Interviewer: One target residue stands out here: a phenylalanine whose greasy aromatic ring sits among both charged and oily neighbours. What is the target, and what are we starting from?

Designer: The target is uL22, a protein of the large ribosomal subunit, from a candidate-phylum bacterium. The binder is an antibody Fv, a heavy and a light variable domain. Structures and binding effects alike are computed by a model, not measured, so whether any design really binds is unknown.

Target sequence: MQAVAHTKYTRISSKKAVIVADLVRGMSIPEALNTLQFTPKKAARILYKLVHSATSNAISKIGETKLTEDDFIIKEIRVNGGPMIKRNQPRARGRAFLIRKRMSHITVVVETK

Starting binder: VH: EVQLVESGGGLVQPGGSLRLSCAASGFTLSRRPMHWVRQAPGKGLEWVGWIIAAIGITDYADSVKGRFTISADTSKNTAYLQMNSLRAEDTAVYYCARPHLRDNYWGQGTLVTVSS VL: DIQMTQSPSSLSASVGDRVTITCRASQDIGNFLAWYQQKPGKAPKLLIYSASTLGSGVPSRFSGSGSGTDFTLTISSLQPEDFATYYCQQHNHAPWTFGQGTKVEIK

Computed backbone of the complex, before any changes:
Amino acid sequence: MQAVAHTKYTRISSKKAVIVADLVRGMSIPEALNTLQFTPKKAARILYKLVHSATSNAISKIGETKLTEDDFIIKEIRVNGGPMIKRNQPRARGRAFLIRKRMSHITVVVETK
Amino acid sequence: EVQLVESGGGLVQPGGSLRLSCAASGFTLSRRPMHWVRQAPGKGLEWVGWIIAAIGITDYADSVKGRFTISADTSKNTAYLQMNSLRAEDTAVYYCARPHLRDNYWGQGTLVTVSS
Amino acid sequence: DIQMTQSPSSLSASVGDRVTITCRASQDIGNFLAWYQQKPGKAPKLLIYSASTLGSGVPSRFSGSGSGTDFTLTISSLQPEDFATYYCQQHNHAPWTFGQGTKVEIK
């Protein structure tokens, strides 16, 4: 049994998100949440919420009161590059300079052990 | 059983260097965040920095940036804290820790004294 | 950096007393707050994680509450083994920061 959570247009580069995704790919949900909660990176905060959401969706979908986070594993994490937003950042010594704002689309799949 | 054992503490003169070790057993450290925390005598806890060995990411408190380096040898399941340009204010018991949502794994600590 | 301020810095109490320790974060940290107990010469021991959840093997007389910026650790009936120093710690933002500690002493 699988459940999925997605987030699109997240303000994180795909490179940064992939590093943290690789860290937790294939972990049990309790271990993944523990690792993400104690990893002080922006991508870890994003992935924590997504993993938690995917797991909550799975528990709700099955509807059994005995299932908890302990019963699930991360099956898959996909990180795809989203659009890059280019903008000038003002106020650097009276001149603007180009800033590239990268985005990602992230998908988490959880399944029963 | 999860265990963390620090070693390498001792007396060092200001400006000197020392390397601390944190040997882990009962788990593989490579994919887990490992933290260094210190406590000056009679004082509170201060976070020093962290590493995830598998992906080579580290970060440091401002008080030690540029002087301390955290590394790991995954084949020995051991993390390291290289301390350079030591100052009297670095005198502390140094702990390594693996924070965990249900359990907390800290080593026993190793004392570093920086004194003339 | 997020500053963590504990209150009080110390307190005296008797066995059986209810003890309350507070911790305030300078910014919203959600529920990314842990409480530790430390006895002299020993490493800190986790009591509470996620602001309110007991660590493994921690007695039910310990409880935590709060979210955002204001947090509380409560010991409902103090026991002889509970005389120690207690620290809160945020792990929402690097650098991780600890409160200054609260020493609980025998009255």

Numbering runs sequentially along each chain. Binder residues carry H: or L:, and residues without a prefix belong to the target. The phenylalanine is Phe38. In the starting model, H:Pro33, H:Pro99, H:Leu101, L:His91 and L:Trp96 all rest against it, and H:His35 hydrogen-bonds to its backbone. Around it, H:Arg32 pairs with Glu31, H:Arg102 pairs with Asp70, and H:Arg31 reaches the backbone of Leu23 and Arg25.

Interviewer: Take H:R31F/H:P33R/H:I57L, two substitutions in CDR-H1 and one in CDR-H2. What happens?

Designer: The variant is expected to reduce affinity strongly, so the starting design remains the reference. H:Arg31 had hydrogen-bonded to the Leu23 and Arg25 backbone and lain against Leu23 and Met27. H:Pro33 touched Phe38, and H:Ile57 only grazed Ile19. The model gives no trustworthy placement for the replacements. Phe cannot supply Arg's side-chain hydrogen bonds, which may be part of the loss, but the three changes cannot be separated.

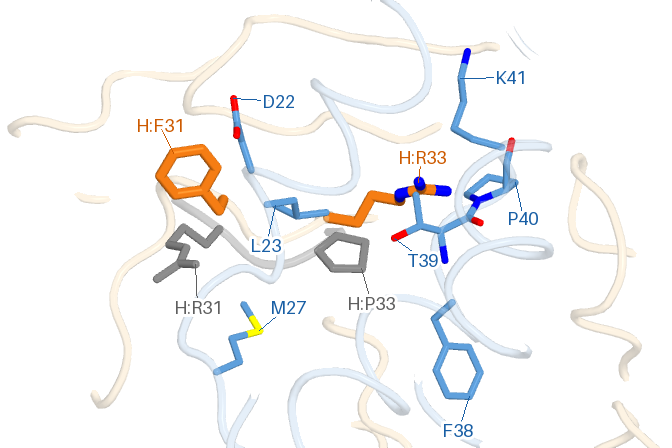
H:R31F and H:P33R, with the variant laid onto the earlier design's pose; old side chains are gray, new ones orange, and target residues, including Leu23, Met27 and Phe38, blue. These views use one predicted model apiece and draw its polar contacts as dashes; the text counts only contacts that most of the models share.

Interviewer: Next, H:R31A/H:R32F/H:P33A/H:H100F: three neighbours in CDR-H1 plus one residue in CDR-H3.

Designer: Affinity is again expected to fall sharply, and the reference stands. Besides the H:Arg31 and H:Pro33 contacts, this variant alters H:Arg32, which formed a salt bridge with Glu31, and H:His100, which sat against Asn34. The new arrangement is too uncertain to read. Removing two positive charges, one of them paired with an acid, plausibly hurts, though no single substitution can be blamed.

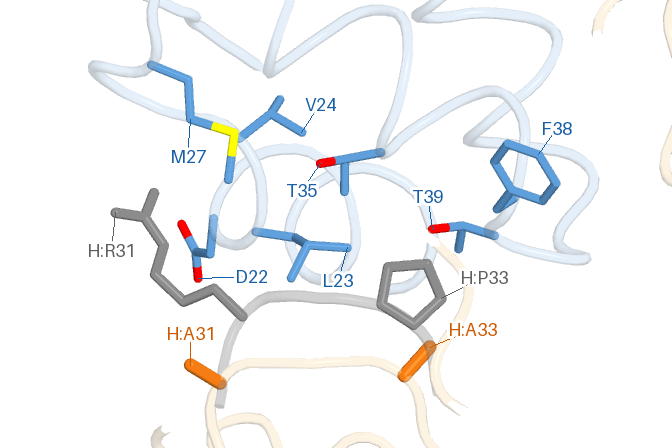
H:R31A and H:P33A, near target residues including Leu23, Met27 and Phe38.

Interviewer: How about H:I52D/H:P99A/L:A94P, spread over CDR-H2, CDR-H3 and CDR-L3?

Designer: This one is expected to reduce affinity by a large margin, leaving the reference unchanged. H:Ile52 had packed against Leu23 and Thr39, H:Pro99 against Phe38, and L:Ala94 came only marginally near Pro40. The modelled pose of the variant is unreliable. A charged Asp facing oily Leu23 is a likely problem, but the other two substitutions may share the cost.

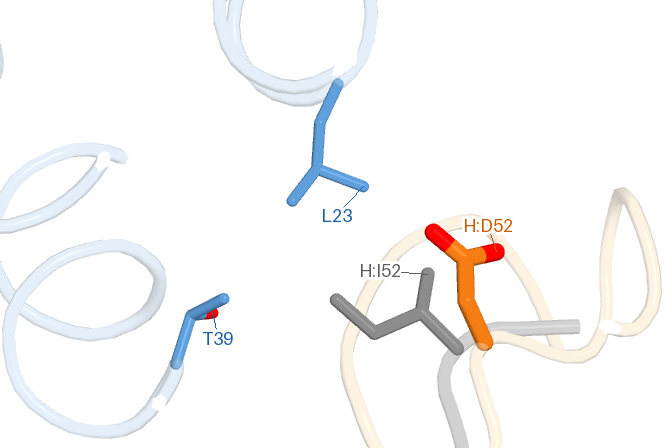
H:I52D, with the variant laid onto the earlier design's pose, near Leu23 and Thr39.

Interviewer: Now H:R31S/H:I55W/H:L101A/H:R102N, which touches all three heavy-chain loops.

Designer: It is expected to reduce affinity, plainly though less drastically, and is not carried forward. H:Ile55 had covered Ile19. H:Leu101 lay among Leu33, Asn34, Gln37 and Phe38, with a backbone hydrogen bond to Asn34, and H:Arg102 paired with Asp70. What replaces those contacts cannot be read with confidence. Neutral Asn cannot keep the charge pairing with Asp70, which may contribute.

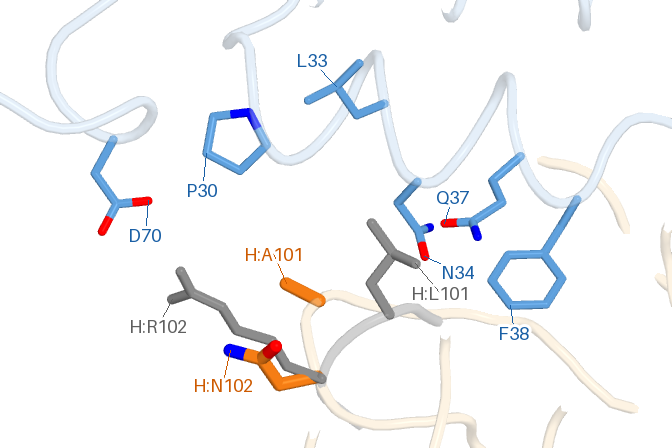
H:L101A and H:R102N, with the variant laid onto the earlier design's pose, near Asn34, Phe38 and Asp70.

Interviewer: What if H:R31S is made alone?

Designer: By itself it is expected to reduce affinity, again plainly. This isolates the position: in this background, swapping H:Arg31 for Ser is costly. The model is unsure where Ser settles, but a small neutral side chain probably cannot replace Arg's reach to the Leu23 and Arg25 backbone or its contact with Met27. The reference does not change.

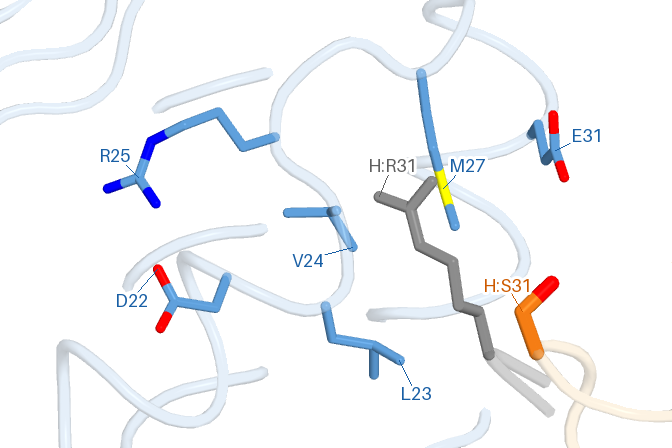
H:R31S, near Leu23, Arg25 and Met27.

Interviewer: Then H:R31Y/H:H100R/H:L101I/L:F32V, with the last substitution in CDR-L1?

Designer: A large reduction in affinity is expected, so the reference holds. Before the change, L:Phe32 packed on Gln37 and Arg45, while the three heavy-chain residues made the contacts already described. No dependable interface emerges for the variant. Tyr is large and can hydrogen-bond, yet it lacks Arg's positive charge, which may matter at position 31. The share of each substitution stays unknown.

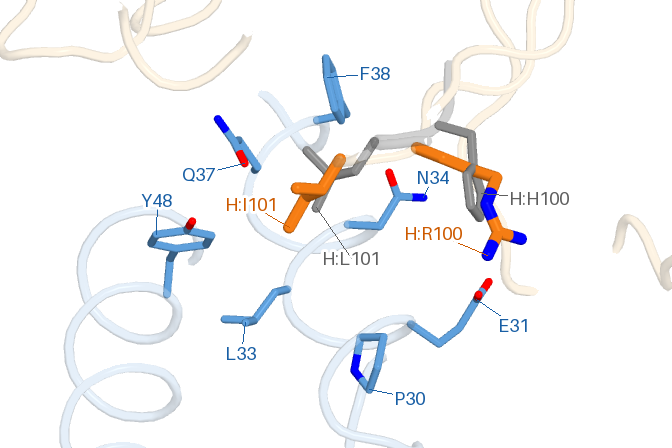
H:L101I and H:H100R, near Glu31, Asn34 and Phe38.

Interviewer: Consider L:F32L/L:T53S, both in the light chain.

Designer: This pair is expected to enhance affinity and becomes the new reference. L:Leu32 still packs on Gln37 but gives up Arg45. Position 53, in CDR-L2, has no steady target contact before or after. Elsewhere, H:His100 gains a hydrogen bond to Asn34 while H:Trp50 loses its packing on Thr39. Such a mixed exchange does not clearly explain the gain.

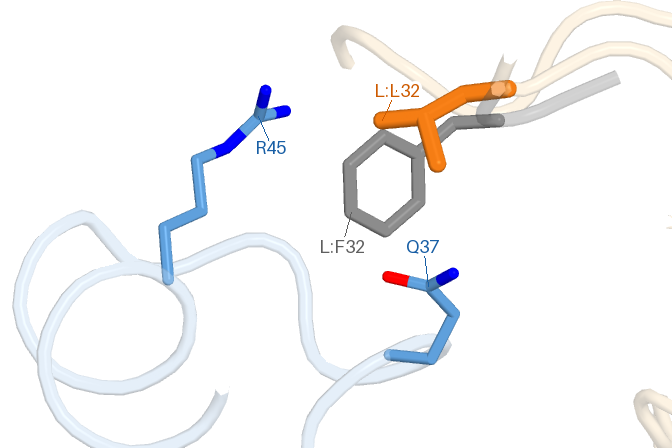
L:F32L, near Gln37 and Arg45.

Interviewer: On that background, H:H35S, a single change in CDR-H1?

Designer: It is expected to enhance affinity, so it is carried forward. In this reference H:His35 only grazes Phe38, and Ser makes no lasting contact at all. Around it, the backbone of H:Pro99 gains a hydrogen bond to Asn34 as H:His100 loses its own. One bond replaces another, so the contacts leave the improvement unexplained.

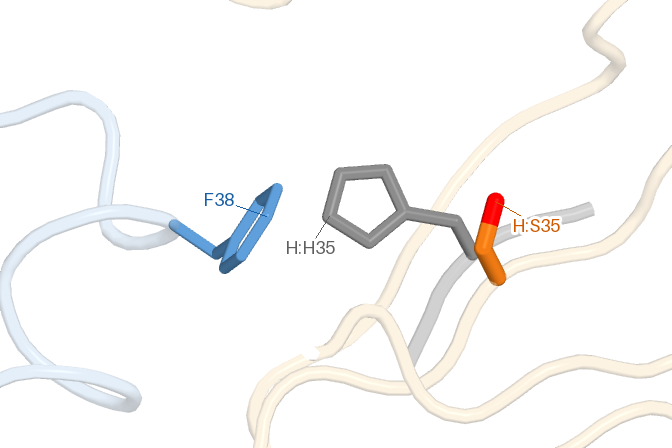
H:H35S, near Phe38.

Interviewer: Now H:S35H/H:N104L/L:L32F/L:H91L. Two of these restore starting residues, His35 and Phe32.

Designer: The combination is expected to enhance affinity and takes over as the reference. H:His35 now hydrogen-bonds to the Phe38 backbone and packs on Pro40. H:Leu104, in CDR-H3, covers Phe38, where Asn had no steady contact. L:Phe32 lies against Arg45, Tyr48 and Lys49. L:Leu91 keeps His's packing on Gln37 and Phe38, and its backbone adds a hydrogen bond to Arg45. H:Arg32 also gains contacts with Met27 and Thr35, though a few contacts around Thr35, Thr39 and Lys41 disappear. More nonpolar surface against Phe38 plausibly helps, but the four effects are not separated.

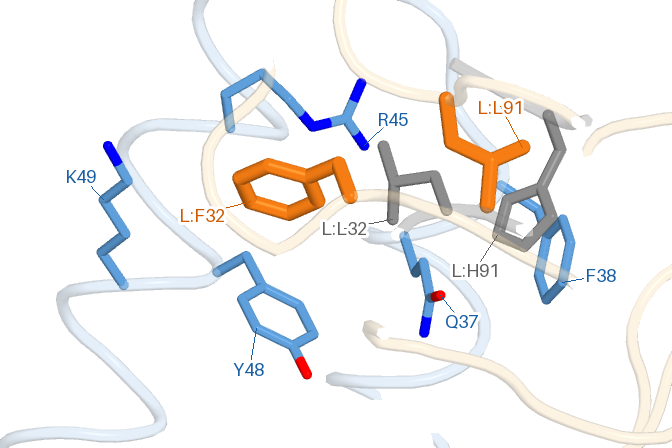
L:H91L and L:L32F, near Gln37, Phe38, Arg45, Tyr48 and Lys49.

Interviewer: What does H:R102E/H:D103Y/L:W96Y do?

Designer: Affinity is expected to drop strongly, and the reference is kept. H:Arg102 had packed on Pro30 and paired with Asp70; Glu still touches Pro30 but brings a second negative charge close to Asp70. That repulsion is a likely contributor. H:Tyr103 retains the backbone hydrogen bond to Asn34, while L:Tyr96 keeps Pro40 but loses Phe38. Hydrogen bonds from H:Arg31, H:Arg32 and H:His100 are lost too, so the blame cannot be assigned to one substitution.

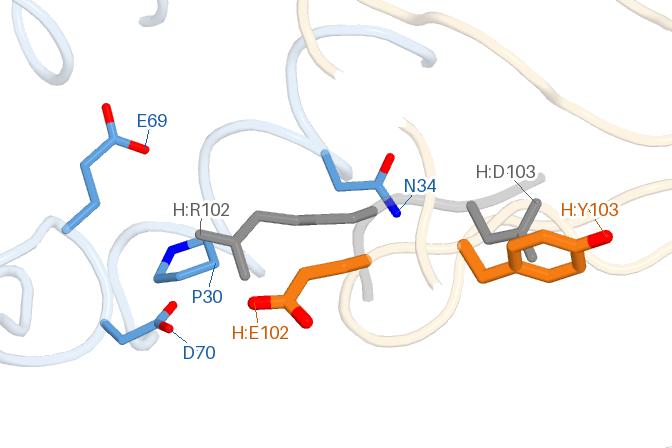
H:R102E and H:D103Y, near Pro30, Asn34, Glu69 and Asp70.

Interviewer: And H:D103N alone, also in CDR-H3?

Designer: It is expected to leave affinity essentially unchanged, and the reference stays. Both Asp and Asn make a backbone hydrogen bond to Asn34. Since that bond does not come from the side chain, it makes sense that swapping a charged side chain for a neutral one matters little here.

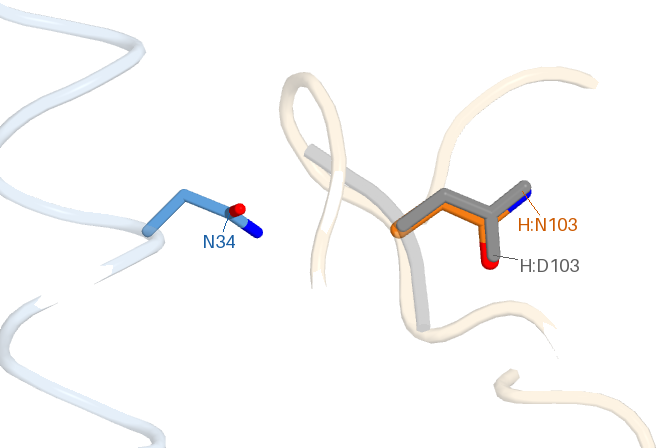
H:D103N, near Asn34.

Interviewer: L:G55Q puts a longer, polar side chain in CDR-L2. Does it find a partner?

Designer: No, and affinity is expected to stay about the same, so the substitution is not carried forward. Neither Gly nor Gln holds a lasting contact with the target. The model does drop hydrogen bonds from the H:His100 backbone to Asn34 and from L:Ser50 to Gln37, without a noticeable predicted penalty. Extra size probably offers little where there is nothing to touch.

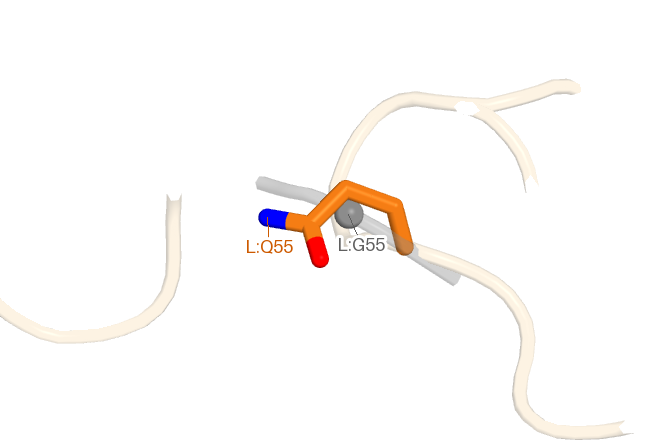
L:G55Q, with no target residue close enough to be drawn.

Interviewer: Try H:L101I/H:D103Y/L:L91Y.

Designer: A strong reduction in affinity is expected, and the reference remains. Both heavy-chain replacements preserve their backbone hydrogen bonds to Asn34, and H:Ile101 adds packing on Glu31. L:Tyr91 still covers Gln37 and Phe38 and gains a hydrogen bond to Gln37, but the backbone bond to Arg45 goes. H:Arg32 also leaves Met27, and L:Phe32 leaves Lys49. These modest shifts do not account for so large a drop.

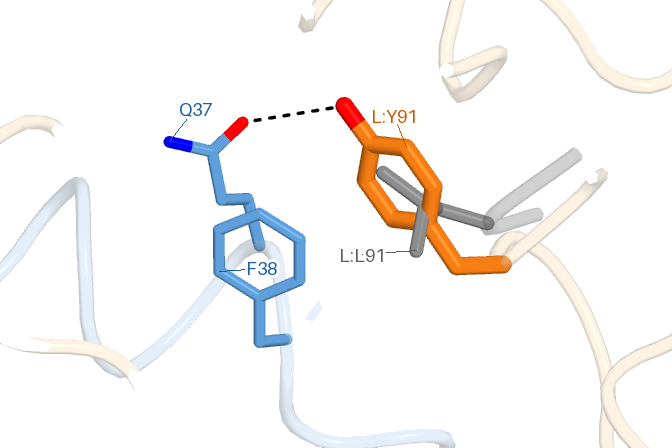
L:L91Y, near Gln37 and Phe38.

Interviewer: Back to CDR-H2 with H:I52T by itself?

Designer: Affinity is expected to be about the same, so the reference is retained. H:Ile52 packs on Leu23 in this background; Thr scarcely reaches it, and H:Arg32 loses its contact with Met27. Thr is smaller and more polar, yet the model registers no real cost, which suggests that the Ile52 packing contributes little here.

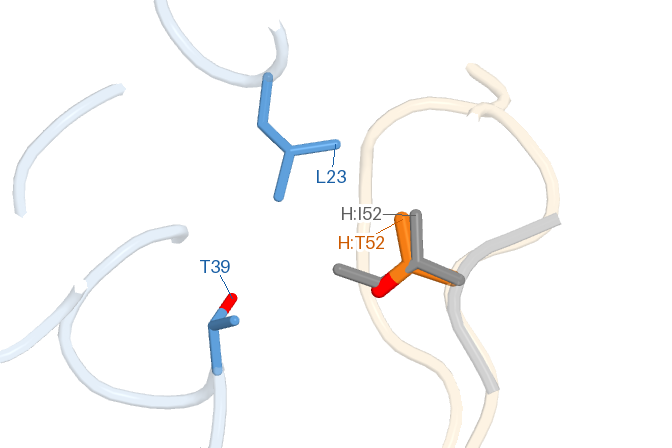
H:I52T, near Leu23 and Thr39.

Interviewer: Then H:L101Y/H:R102H/H:D103P/L:L91A, three consecutive CDR-H3 residues and one in CDR-L3.

Designer: This variant is expected to reduce affinity greatly, and the reference stands. H:Tyr101 packs on Pro30 but loses the backbone bond to Asn34, as does H:Pro103. H:His102 gives up both Pro30 and the salt bridge to Asp70. The small L:Ala91 scarcely meets Gln37, losing Phe38 and Arg45. Losing the charge pair is one plausible cause among several.

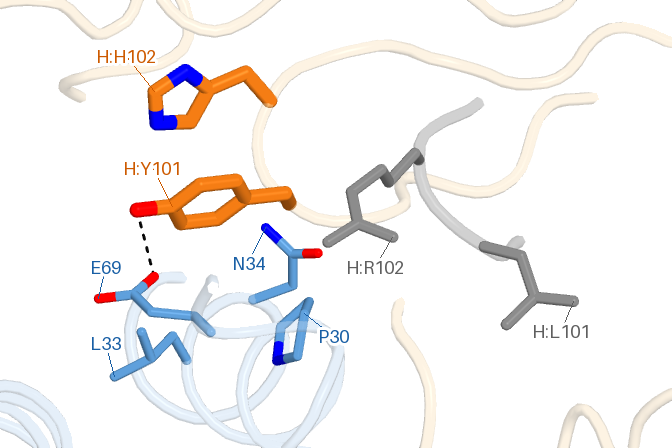
H:L101Y and H:R102H, with the old binder laid onto the new pose, near Pro30, Leu33, Asn34 and Glu69.

Interviewer: And H:I52G/H:L101N/L:N31S?

Designer: It is expected to enhance affinity and becomes the reference. H:Gly52 abandons Leu23, H:Asn101 gives up its backbone bond and only skims Asn34, and position 31 in CDR-L1 touches nothing steadily either way. H:Arg32 also loses Met27, and L:Tyr49 loses Gln37. With contacts lost rather than gained, the interface does not explain the improvement, nor which substitution brings it.

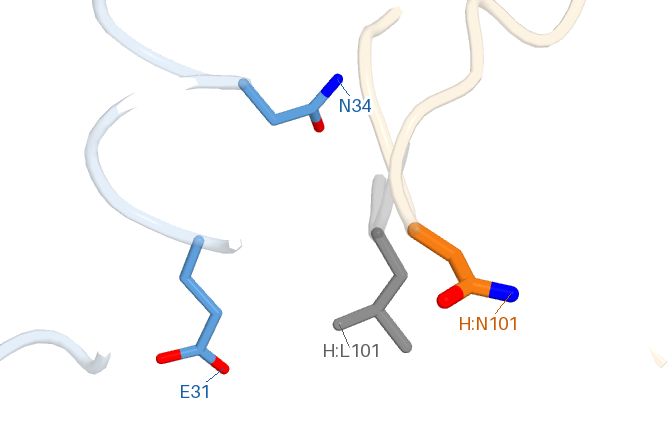
H:L101N, near Glu31 and Asn34.

Interviewer: Which design ends up best overall?

Designer: That last variant. Its predicted affinity is far better than the start's, and its modelled interface is confident. It differs from the start by H:I52G/H:L101N/H:N104L and L:N31S/L:T53S/L:H91L.

Final binder: VH: EVQLVESGGGLVQPGGSLRLSCAASGFTLSRRPMHWVRQAPGKGLEWVGWIGAAIGITDYADSVKGRFTISADTSKNTAYLQMNSLRAEDTAVYYCARPHNRDLYWGQGTLVTVSS VL: DIQMTQSPSSLSASVGDRVTITCRASQDIGSFLAWYQQKPGKAPKLLIYSASSLGSGVPSRFSGSGSGTDFTLTISSLQPEDFATYYCQQLNHAPWTFGQGTKVEIK

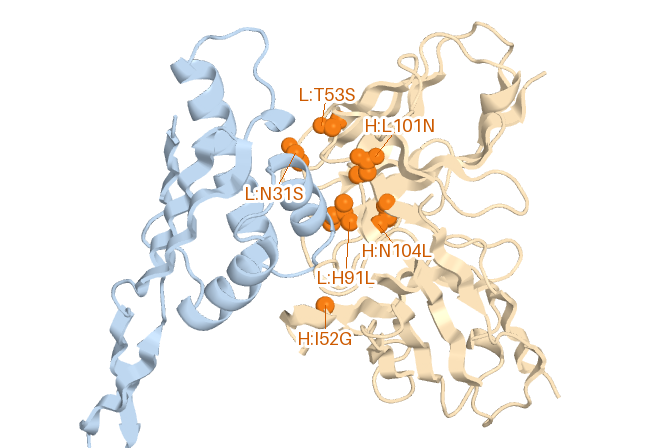
The whole final complex, with the target pale blue, the binder pale orange, and side chains that differ from the start shown as orange spheres.

Interviewer: So what does this target want from a binder?

Designer: The predictions favor a nonpolar cover over Phe38, with charged and hydrogen-bonding contacts around it. In the final model, H:Pro33, H:Pro99, H:Leu104, L:Leu46, L:Leu91 and L:Trp96 provide that cover. Leu at L:91 appears in an improved combination, while Tyr and Ala there occur only in much weaker ones, so the preference is suggestive, not isolated.

Around the edge, a long, positively charged side chain is favored at H:31. Ser alone is predicted to cost affinity, and Phe, Ala and Tyr appear only in losing combinations. Arg at H:32 and H:102 suits Glu31 and Asp70. At H:102, Asn, Glu and His all come in weaker variants, always with other changes, so acidic or neutral replacements look risky rather than proven harmful.

Other positions are more forgiving or less clear. H:52 tolerates Thr, and Gly is compatible with an improved combination; Asp is best avoided there, with some doubt. H:103 accepts Asn, where a backbone bond to Asn34 does the work. At H:101, Asn fits the best design, though its own benefit is unknown. H:35 and L:32 depend on background: Ser at H:35 helps in one, yet His returns in a better combination, and L:32 likewise passes from Phe to Leu and back. The broader lesson is to protect the charge pairs and the cover on Phe38, and not to assume that every lost contact costs affinity.